A binder at this site on the nickel responsive regulator from Aeropyrum had to cover a chemically mixed surface. A helical face and the strand beside it presented aliphatic and aromatic side chains, which favor burial, among charged and polar groups, which are costly to bury without a partner.

Target sequence: MVTVVSVSLPDHLVRKVDRAVEEYGFKSRSDLIKTALQTFLEDEDNKSSGSYRLIVVLSDHKSSPYVDKNIVGLIHSYSEELIALYHQILQGPYCITIAVVGGKDDWRTIVKKLRSLSGVLSVQSLPV

Starting nanobody: QVQLQESGGGLVAAGGSLRLSCAASGNLSFLLLMGWYRQAPGKERELVASIFYYFFTDYADSVKGRFTISRDNAKNTVYLAMASLKPEDTAVYYCAASPSYDLDLPPSDERQYDYWGQGTQVTVSS

Predicted complex (target, then binder):
């Protein structure tokens, strides 16, 4: 059974979708969108599985001089099983922090709290 | 309950070196923040050096280039290597540690630290 759904997307996003359809071999816009939704929804359903979570934080320590300690302290405080933590100064005022947390950790809460910190530019995560 | 025990203090001539050690014992979580404070007679206690997790070290301006903080995670021990010692470095040196970090306080604030040692005397003779 197939249900037809219509969505409105910004033109620049549609162009990126069309480029990705060609570059990555999807059959159509619908195929790409379905695959992306399946990936996201399966990830949301697996929060109690056992898979580890990789968290990547980009920060600007010039605008917020304590941000990197705040990132590390937050991850450490809210993780029950912190597997690995890595921090590196990038070019300019930017830093990257990479963490692997346990499969039963509430990584969504960790990510949400990280995004609220002053000086954090982006937070990304994926199952590993 | 965590107990901190300093060692390595003593009398040393100006220009000399000492290495302070602080061993943590008891029911330990990972000690996220460890550091050294000092208090000279009649003065307020001041931060000398701190190490946050494995990465971030901070030093008082008066000791930069002469003192080095480090930690041995396998032994839950923090060290302060002190070189080019001056009479002004004479003080009681206190080890401090905490398994937690308060985001509402500056990193150097003494209230960050849950546990404190009894102190070890360092005396630098002229």
């Amino acid at each position: 059974m197939v249900t037809v759904v219509s969505v409105s997307l910004p033109d620049h996003l549609v162009r990126k979708v069309d480029r990705a359809v060609e570059e990555y071999g999807f059959k159509s816009r619908s195929d790409l969108i379905k695959t992306a939704l399946q990936t996201f929804l399966e990830d949301e359903d697996n929060k109690s599985s056992g898979s580890y979570r990789l968290i990547v934080v980009l920060s600007d320590h010039k605008s917020s001089p304590y941000v990197d300690k705040n990132i590390v302290g937050l991850i450490h405080s809210y993780s029950e099983e912190l597997i690995a933590l890595y921090h590196q100064i990038l070019q300019g005022p930017y830093c990257i922090t990479i963490a692997v947390v346990g499969g039963k950790d509430d990584w969504r809460t960790i990510v949400k709290k990280l995004r609220s910190l002053s000086g954090v530019l982006s937070v990304q995560s994926l199952p590993v | 309950q965590v107990q901190l025990q300093e060692s390595g203090g003593g009398l040393v001539a100006a220009g000399g070196s000492l290495r302070l050690s602080c061993a943590a014992s008891g029911n330990l979580s990972f000690l996220l923040l460890m550091g050294w404070y000092r208090q000279a007679p009649g003065k307020e206690r001041e931060l000398v050096a701190s190490i946050f997790y494995y990465f971030f070290t901070d030093y008082a301006d008066s000791v930069k280039g002469r003192f080095t903080i480090s930690r041995d995670n396998a032994k839950n021990t923090v060290y302060l290597a002190m070189a080019s010692l001056k009479p002004e470095d004479t003080a009681v040196y206190y080890c401090a540690a905490s398994p937690s970090y308060d985001l509402d306080l500056p990193p150097s604030d003494e209230r960050q630290y849950d546990y404190w040692g009894q102190g070890t005397q360092v005396t630098v003779s002229s």

Residues are numbered sequentially along each chain, without an antibody numbering scheme. All structures and binding outcomes here were computed, and none was measured.

At the start, the binder's CDR1 lay against target H76, its aromatic CDR2 covered target V72 and the strand from L85 to H87, and its CDR3 ran along target Y66, K69, N70 and G73. Each mutant was built on the best design so far, the baseline, and compared with it. Substitutions always refer to the binder.

The first mutant combined F52M and S108D. In CDR2, F52 had rested on target K69, V72 and G73, while S108 in CDR3 had no steady contact. The pair was predicted to improve binding and became the baseline. M52 kept K69 and V72, D108 found no lasting partner, and binder Y53 gained contact with target H76. A flexible methionine may have settled against the helix more easily than a ring, though neither substitution was tested alone.

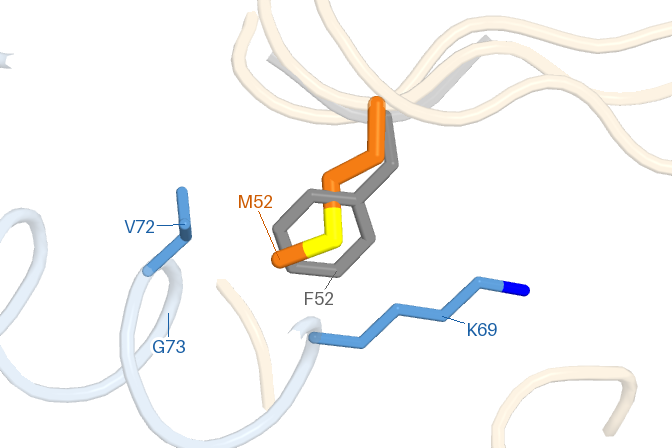
F52M beside target K69, V72 and G73, with the old side chain in gray, the new one in orange and target residues in blue. These views use one predicted model apiece and draw its polar contacts as dashes; a bond that most other predictions lack is treated as absent in the text.

F55Y and D58V both altered CDR2, where F55 had covered target V72, L85, Y86 and H87, and D58 had formed a salt bridge with target K69. This mutant was predicted to bind far worse, and could not be placed reliably on the target. Valine could not pair with the lysine, and the added hydroxyl may have been hard to bury against the strand.

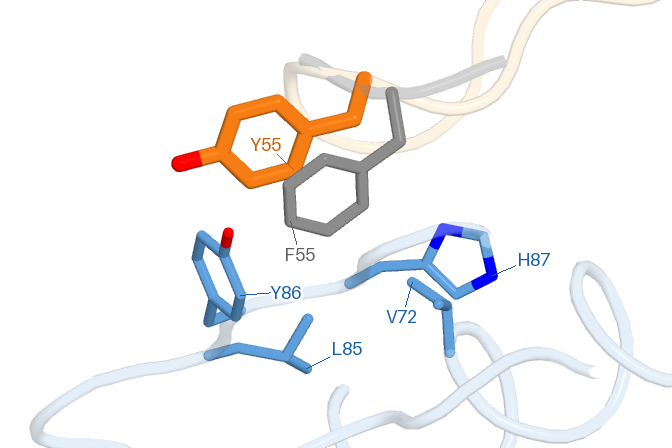
F55Y with target V72, L85, Y86 and H87.

F30Y changed a CDR1 ring lying against target H76, and L103T a CDR3 side chain touching target N70 and L74. The mutant underperformed in silico. Y30 kept H76, but T103 reached only N70. Hydrogen bonds appeared from binder Y53 and the P99 backbone to target H76, and from the Y101 backbone to target S77. These gains apparently did not offset a loss of nonpolar cover or the cost of a new hydroxyl.

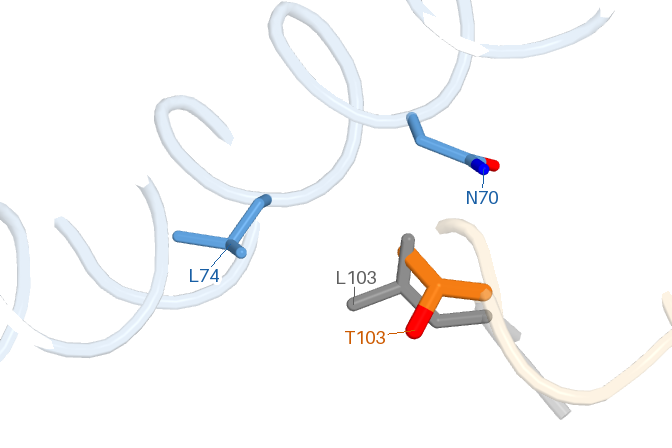
L103T with target N70 and L74.

Y53F came with D58S. Y53 had leaned on target H76 and L85, and D58 had paired with target K69. The substitutions were predicted to impair binding severely, leaving the binding geometry uncertain. Loss of the salt bridge was again a plausible cause, but the missing tyrosine hydroxyl could also have mattered.

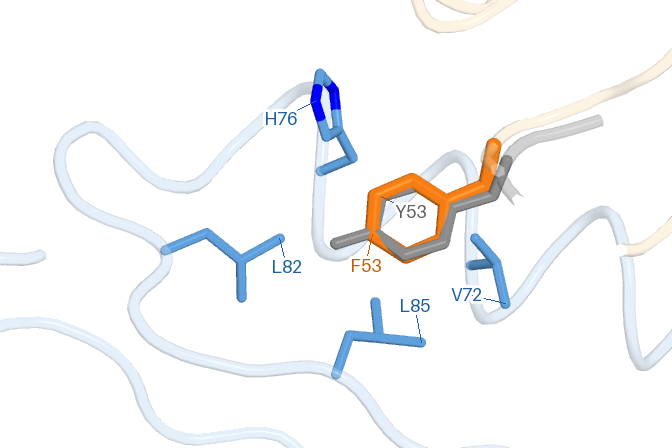
Y53F with target V72, H76, L82 and L85.

D58H and P107R replaced two neighbors of target K69: its aspartate partner and a CDR3 proline that also touched target Y66. Predicted binding was much worse, and no dependable complex emerged. Removing a negative charge and adding a positive one near a lysine was probably unfavorable. All three replacements of D58 had now accompanied large losses, which suggested that its charge mattered, although each had come with a second substitution.

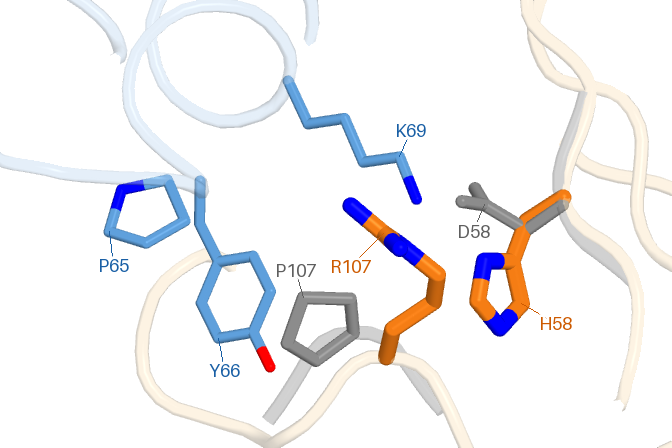
P107R and D58H, overlaid on the earlier design's pose, with target P65, Y66 and K69.

Y53L and Y101N exchanged two tyrosines for smaller residues. Y53 had contacted target H76 and L85, while Y101 in CDR3 had spanned target K69, N70 and G73 and hydrogen-bonded to N70. The mutant underperformed by a wide margin in silico, with no trustworthy placement. Leucine may have fitted poorly between helix and strand, or asparagine may have been too polar to lie over the helix.

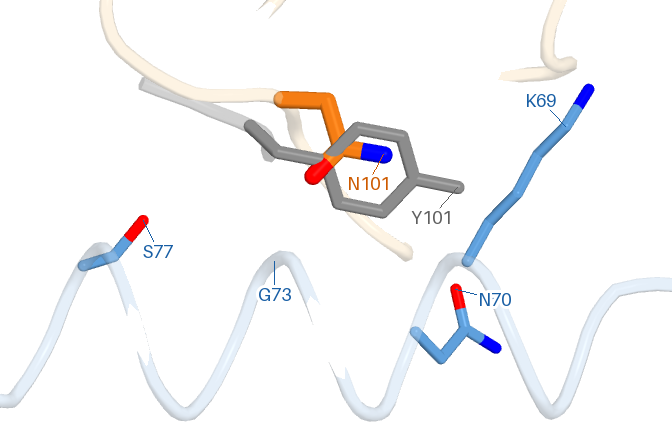
Y101N, overlaid on the earlier design's pose, with target K69, N70, G73 and S77.

Y101L changed the same tyrosine over target K69, N70 and G73, this time alongside P106V, at a proline with no steady contact. This mutant outperformed the baseline in silico and replaced it. L101 sat on G73 and made a backbone hydrogen bond to target S77, and V106 reached target Y66. Binder D108 now touched Y66 too and formed a second salt bridge with K69. Glycine leaves a helix surface exposed, which may have suited leucine, and removing the proline may have let CDR3 shift toward the target.

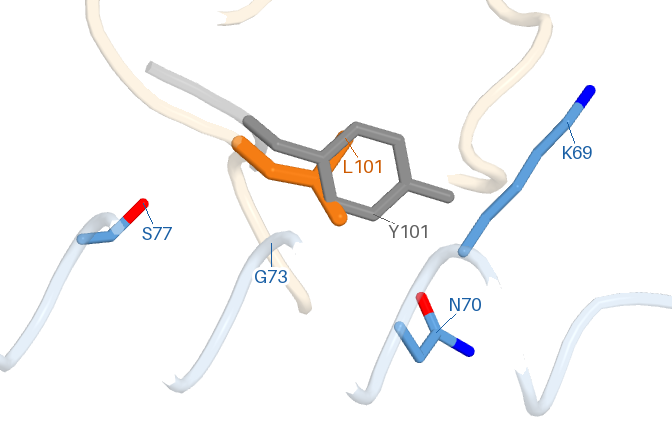
Y101L with target K69, N70, G73 and S77.

In the L28M and L103P mutant, the original L28 had made no lasting contact, whereas L103 had touched target N70 and L74. Predicted binding was essentially unchanged, and the baseline was kept. Neither new residue engaged the target steadily, and the bond from the L101 backbone to target S77 disappeared. The contacts did not explain why these losses cost so little, but L103 looked dispensable here.

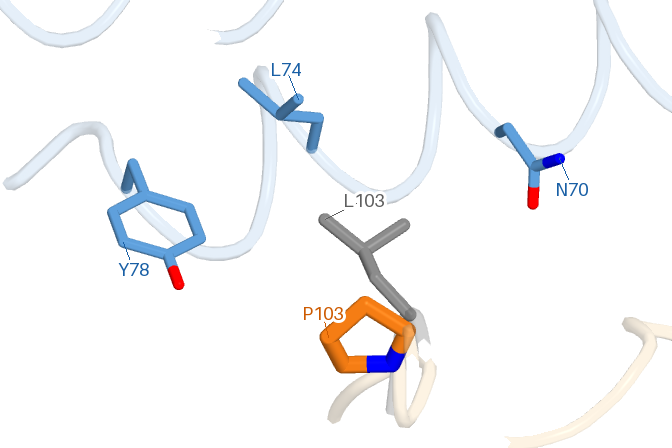
L103P, from the mutant with L28M, beside target N70, L74 and Y78.

L103P, again replacing the leucine on target N70 and L74, was then paired with L33G, at a CDR1 position without steady target contact. This combination was predicted to bind far worse. P103 only grazed N70, and three other binder contacts vanished: Y53 with target H76, the L101 backbone with S77, and D108 with Y66. Since L103P had just been tolerated, suspicion fell on L33G. That leucine may have supported the binding loops from within the nanobody.

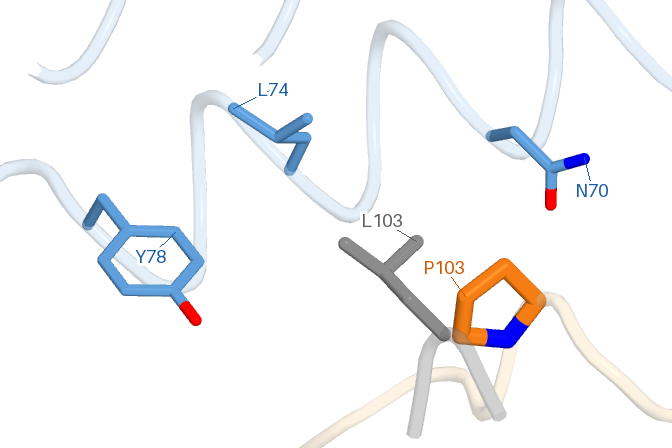
L103P, from the mutant with L33G, beside target N70, L74 and Y78.

F30L replaced the ring against target H76, and was combined with L33G, away from direct contact. The mutant fell far short of the baseline in silico, and its position on the target was unresolved. This fitted a structural role for L33, since glycine removes a side chain and loosens the backbone, but it left the effect of F30L unknown.

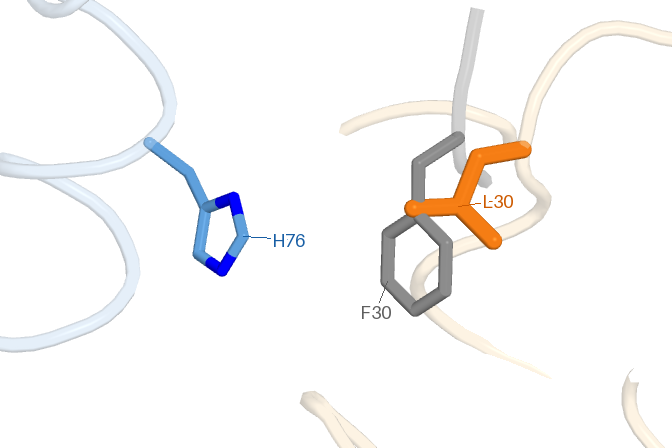
F30L, from the mutant with L33G, beside target H76.

F55V and V106M changed the ring covering target V72, L85, Y86 and H87 and the valine on target Y66. Together they were predicted to impair binding greatly. M106 still touched Y66, but V55 retained only H87. The likelier cause was that valine was too short to bridge helix and strand.

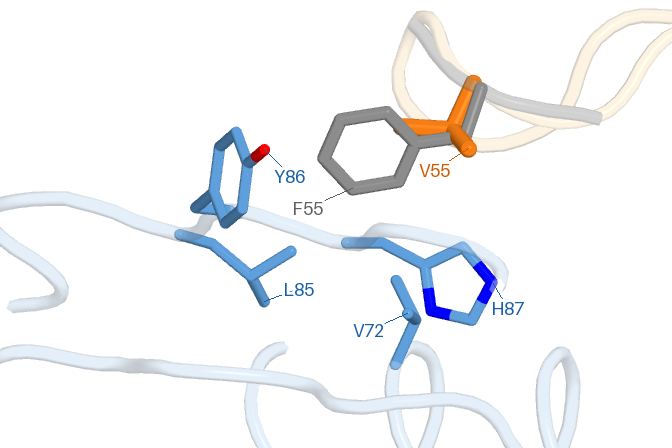
F55V with target V72, L85, Y86 and H87.

F30L, at the contact with target H76, returned with Y54D, at a CDR2 tyrosine that had no steady partner. This mutant was predicted to bind better and was carried forward as the baseline. L30 lay against H76 and added a backbone hydrogen bond to it, while D54 stayed free of the target. Binder L32 gained target G73, and Y53 hydrogen-bonded to H76. The smaller residue may have let the loops close around the histidine, though D54 could have contributed indirectly. The result also strengthened the case against L33G.

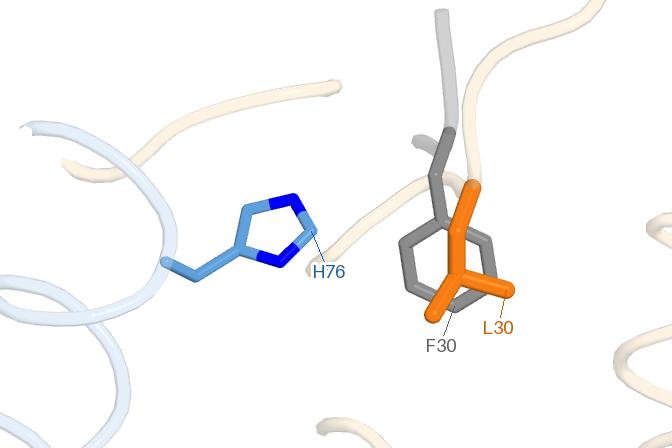
F30L, from the mutant with Y54D, beside target H76.

Y53K and L103Y came next. Y53 had by now been touching target V72, H76 and L85, with its hydrogen bond to H76, and L103 still met target N70 and L74. The mutant underperformed heavily in silico and yielded no credible arrangement. Lysine would have brought a charge into a largely nonpolar patch, and a tyrosine at 103 may have crowded the helix.

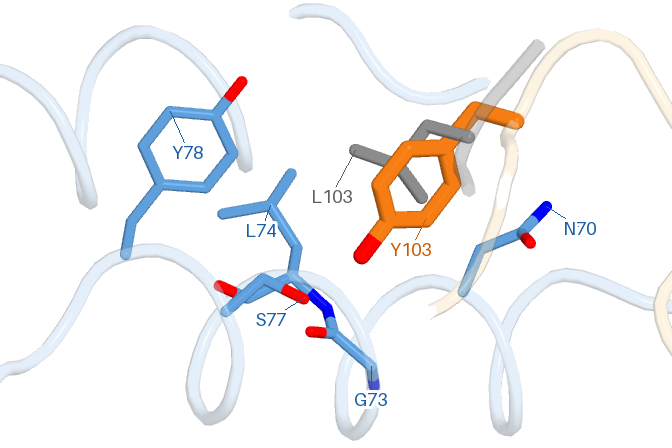
L103Y with target N70, G73, L74, S77 and Y78.

L101Q and D108W acted on CDR3, where L101 had covered target G73 and bonded through its backbone to S77, and D108 had touched target Y66 and paired with K69. A large impairment of binding was predicted, with no well-defined complex. Tryptophan could not form the salt bridge, and glutamine, like asparagine earlier, may have been too polar for position 101.

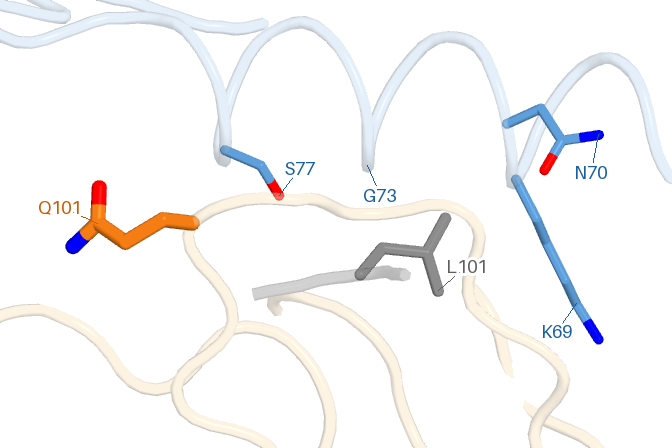
L101Q, overlaid on the earlier design's pose, with target K69, N70, G73 and S77.

M52L replaced the methionine on target K69 and V72, while L101Y restored tyrosine in place of the leucine at target G73 and S77. The mutant was predicted to bind much worse, and its orientation remained in doubt. Tyrosine had been workable in earlier baselines, so either it no longer fitted the altered loops or leucine was unsuitable at 52.

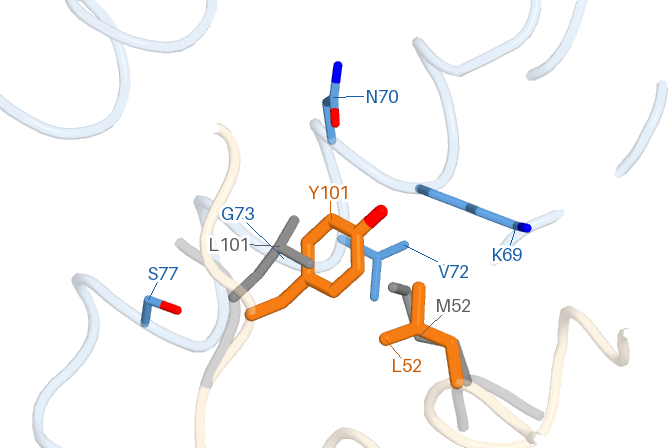
L101Y and M52L with target K69, N70, V72, G73 and S77.

M52L, at the same contact with target K69 and V72, was also combined with D108S, which replaced the aspartate engaging target Y66 and K69. This mutant underperformed sharply in silico, again without a reliable placement. The shared M52L was a suspect, perhaps because branched leucine fitted less well than a flat ring or a flexible chain. The loss of a salt bridge offered another explanation.

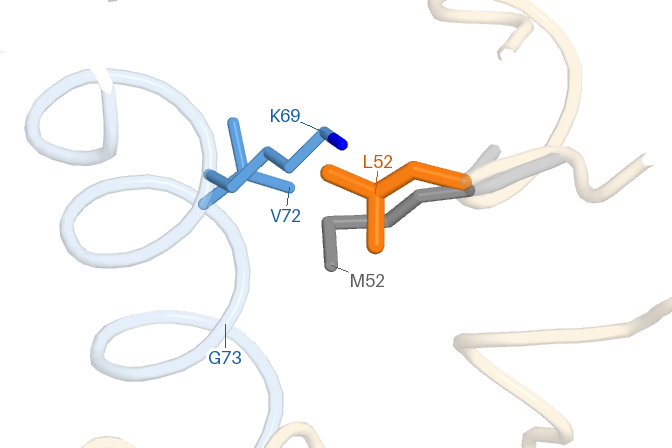
M52L, overlaid on the earlier design's pose, with target K69, V72 and G73.

The best design overall was the baseline carrying F30L, F52M, Y54D, Y101L, P106V and S108D. It was predicted to bind far better than the starting nanobody, with a confidently modelled interface.

Final sequence: QVQLQESGGGLVAAGGSLRLSCAASGNLSLLLLMGWYRQAPGKERELVASIMYDFFTDYADSVKGRFTISRDNAKNTVYLAMASLKPEDTAVYYCAASPSLDLDLVPDDERQYDYWGQGTQVTVSS

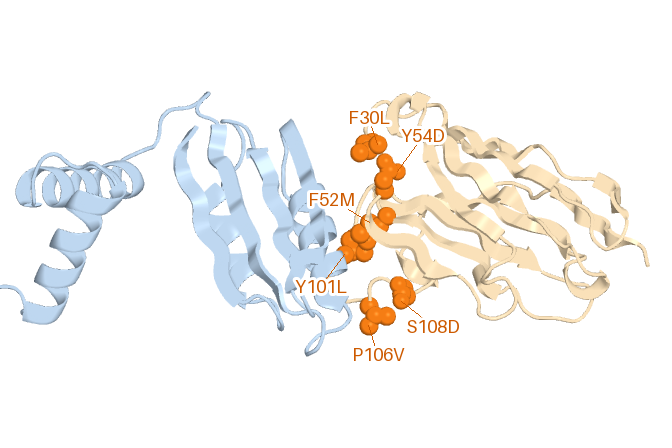
The whole final complex, with the target in pale blue, the binder in pale orange and side chains that differ from the start as orange spheres.

Within the limits of paired substitutions, the predictions favored an aromatic CDR2 core: binder F55 across target V72 and the L85 to H87 strand, F56 beside it, and Y53 reaching L85 while hydrogen-bonding to H76. Target K69 was best served by aspartates at binder 58 and 108, with flexible M52 alongside. Leucines at binder 30, 32 and 101 suited the helix around target G73 and H76, supported by backbone hydrogen bonds from L30 and P99 to H76 and from L101 to S77. Binder V106 and P107 covered target Y66, while the contact made by L103 seemed less essential.

The predictions argued against removing an acidic partner of target K69 or adding positive charge near it, replacing binder Y53 or F55, and placing a polar amide at 101 or leucine at 52. They also disfavored glycine at binder 33, where a side chain appeared to matter without steadily touching the target.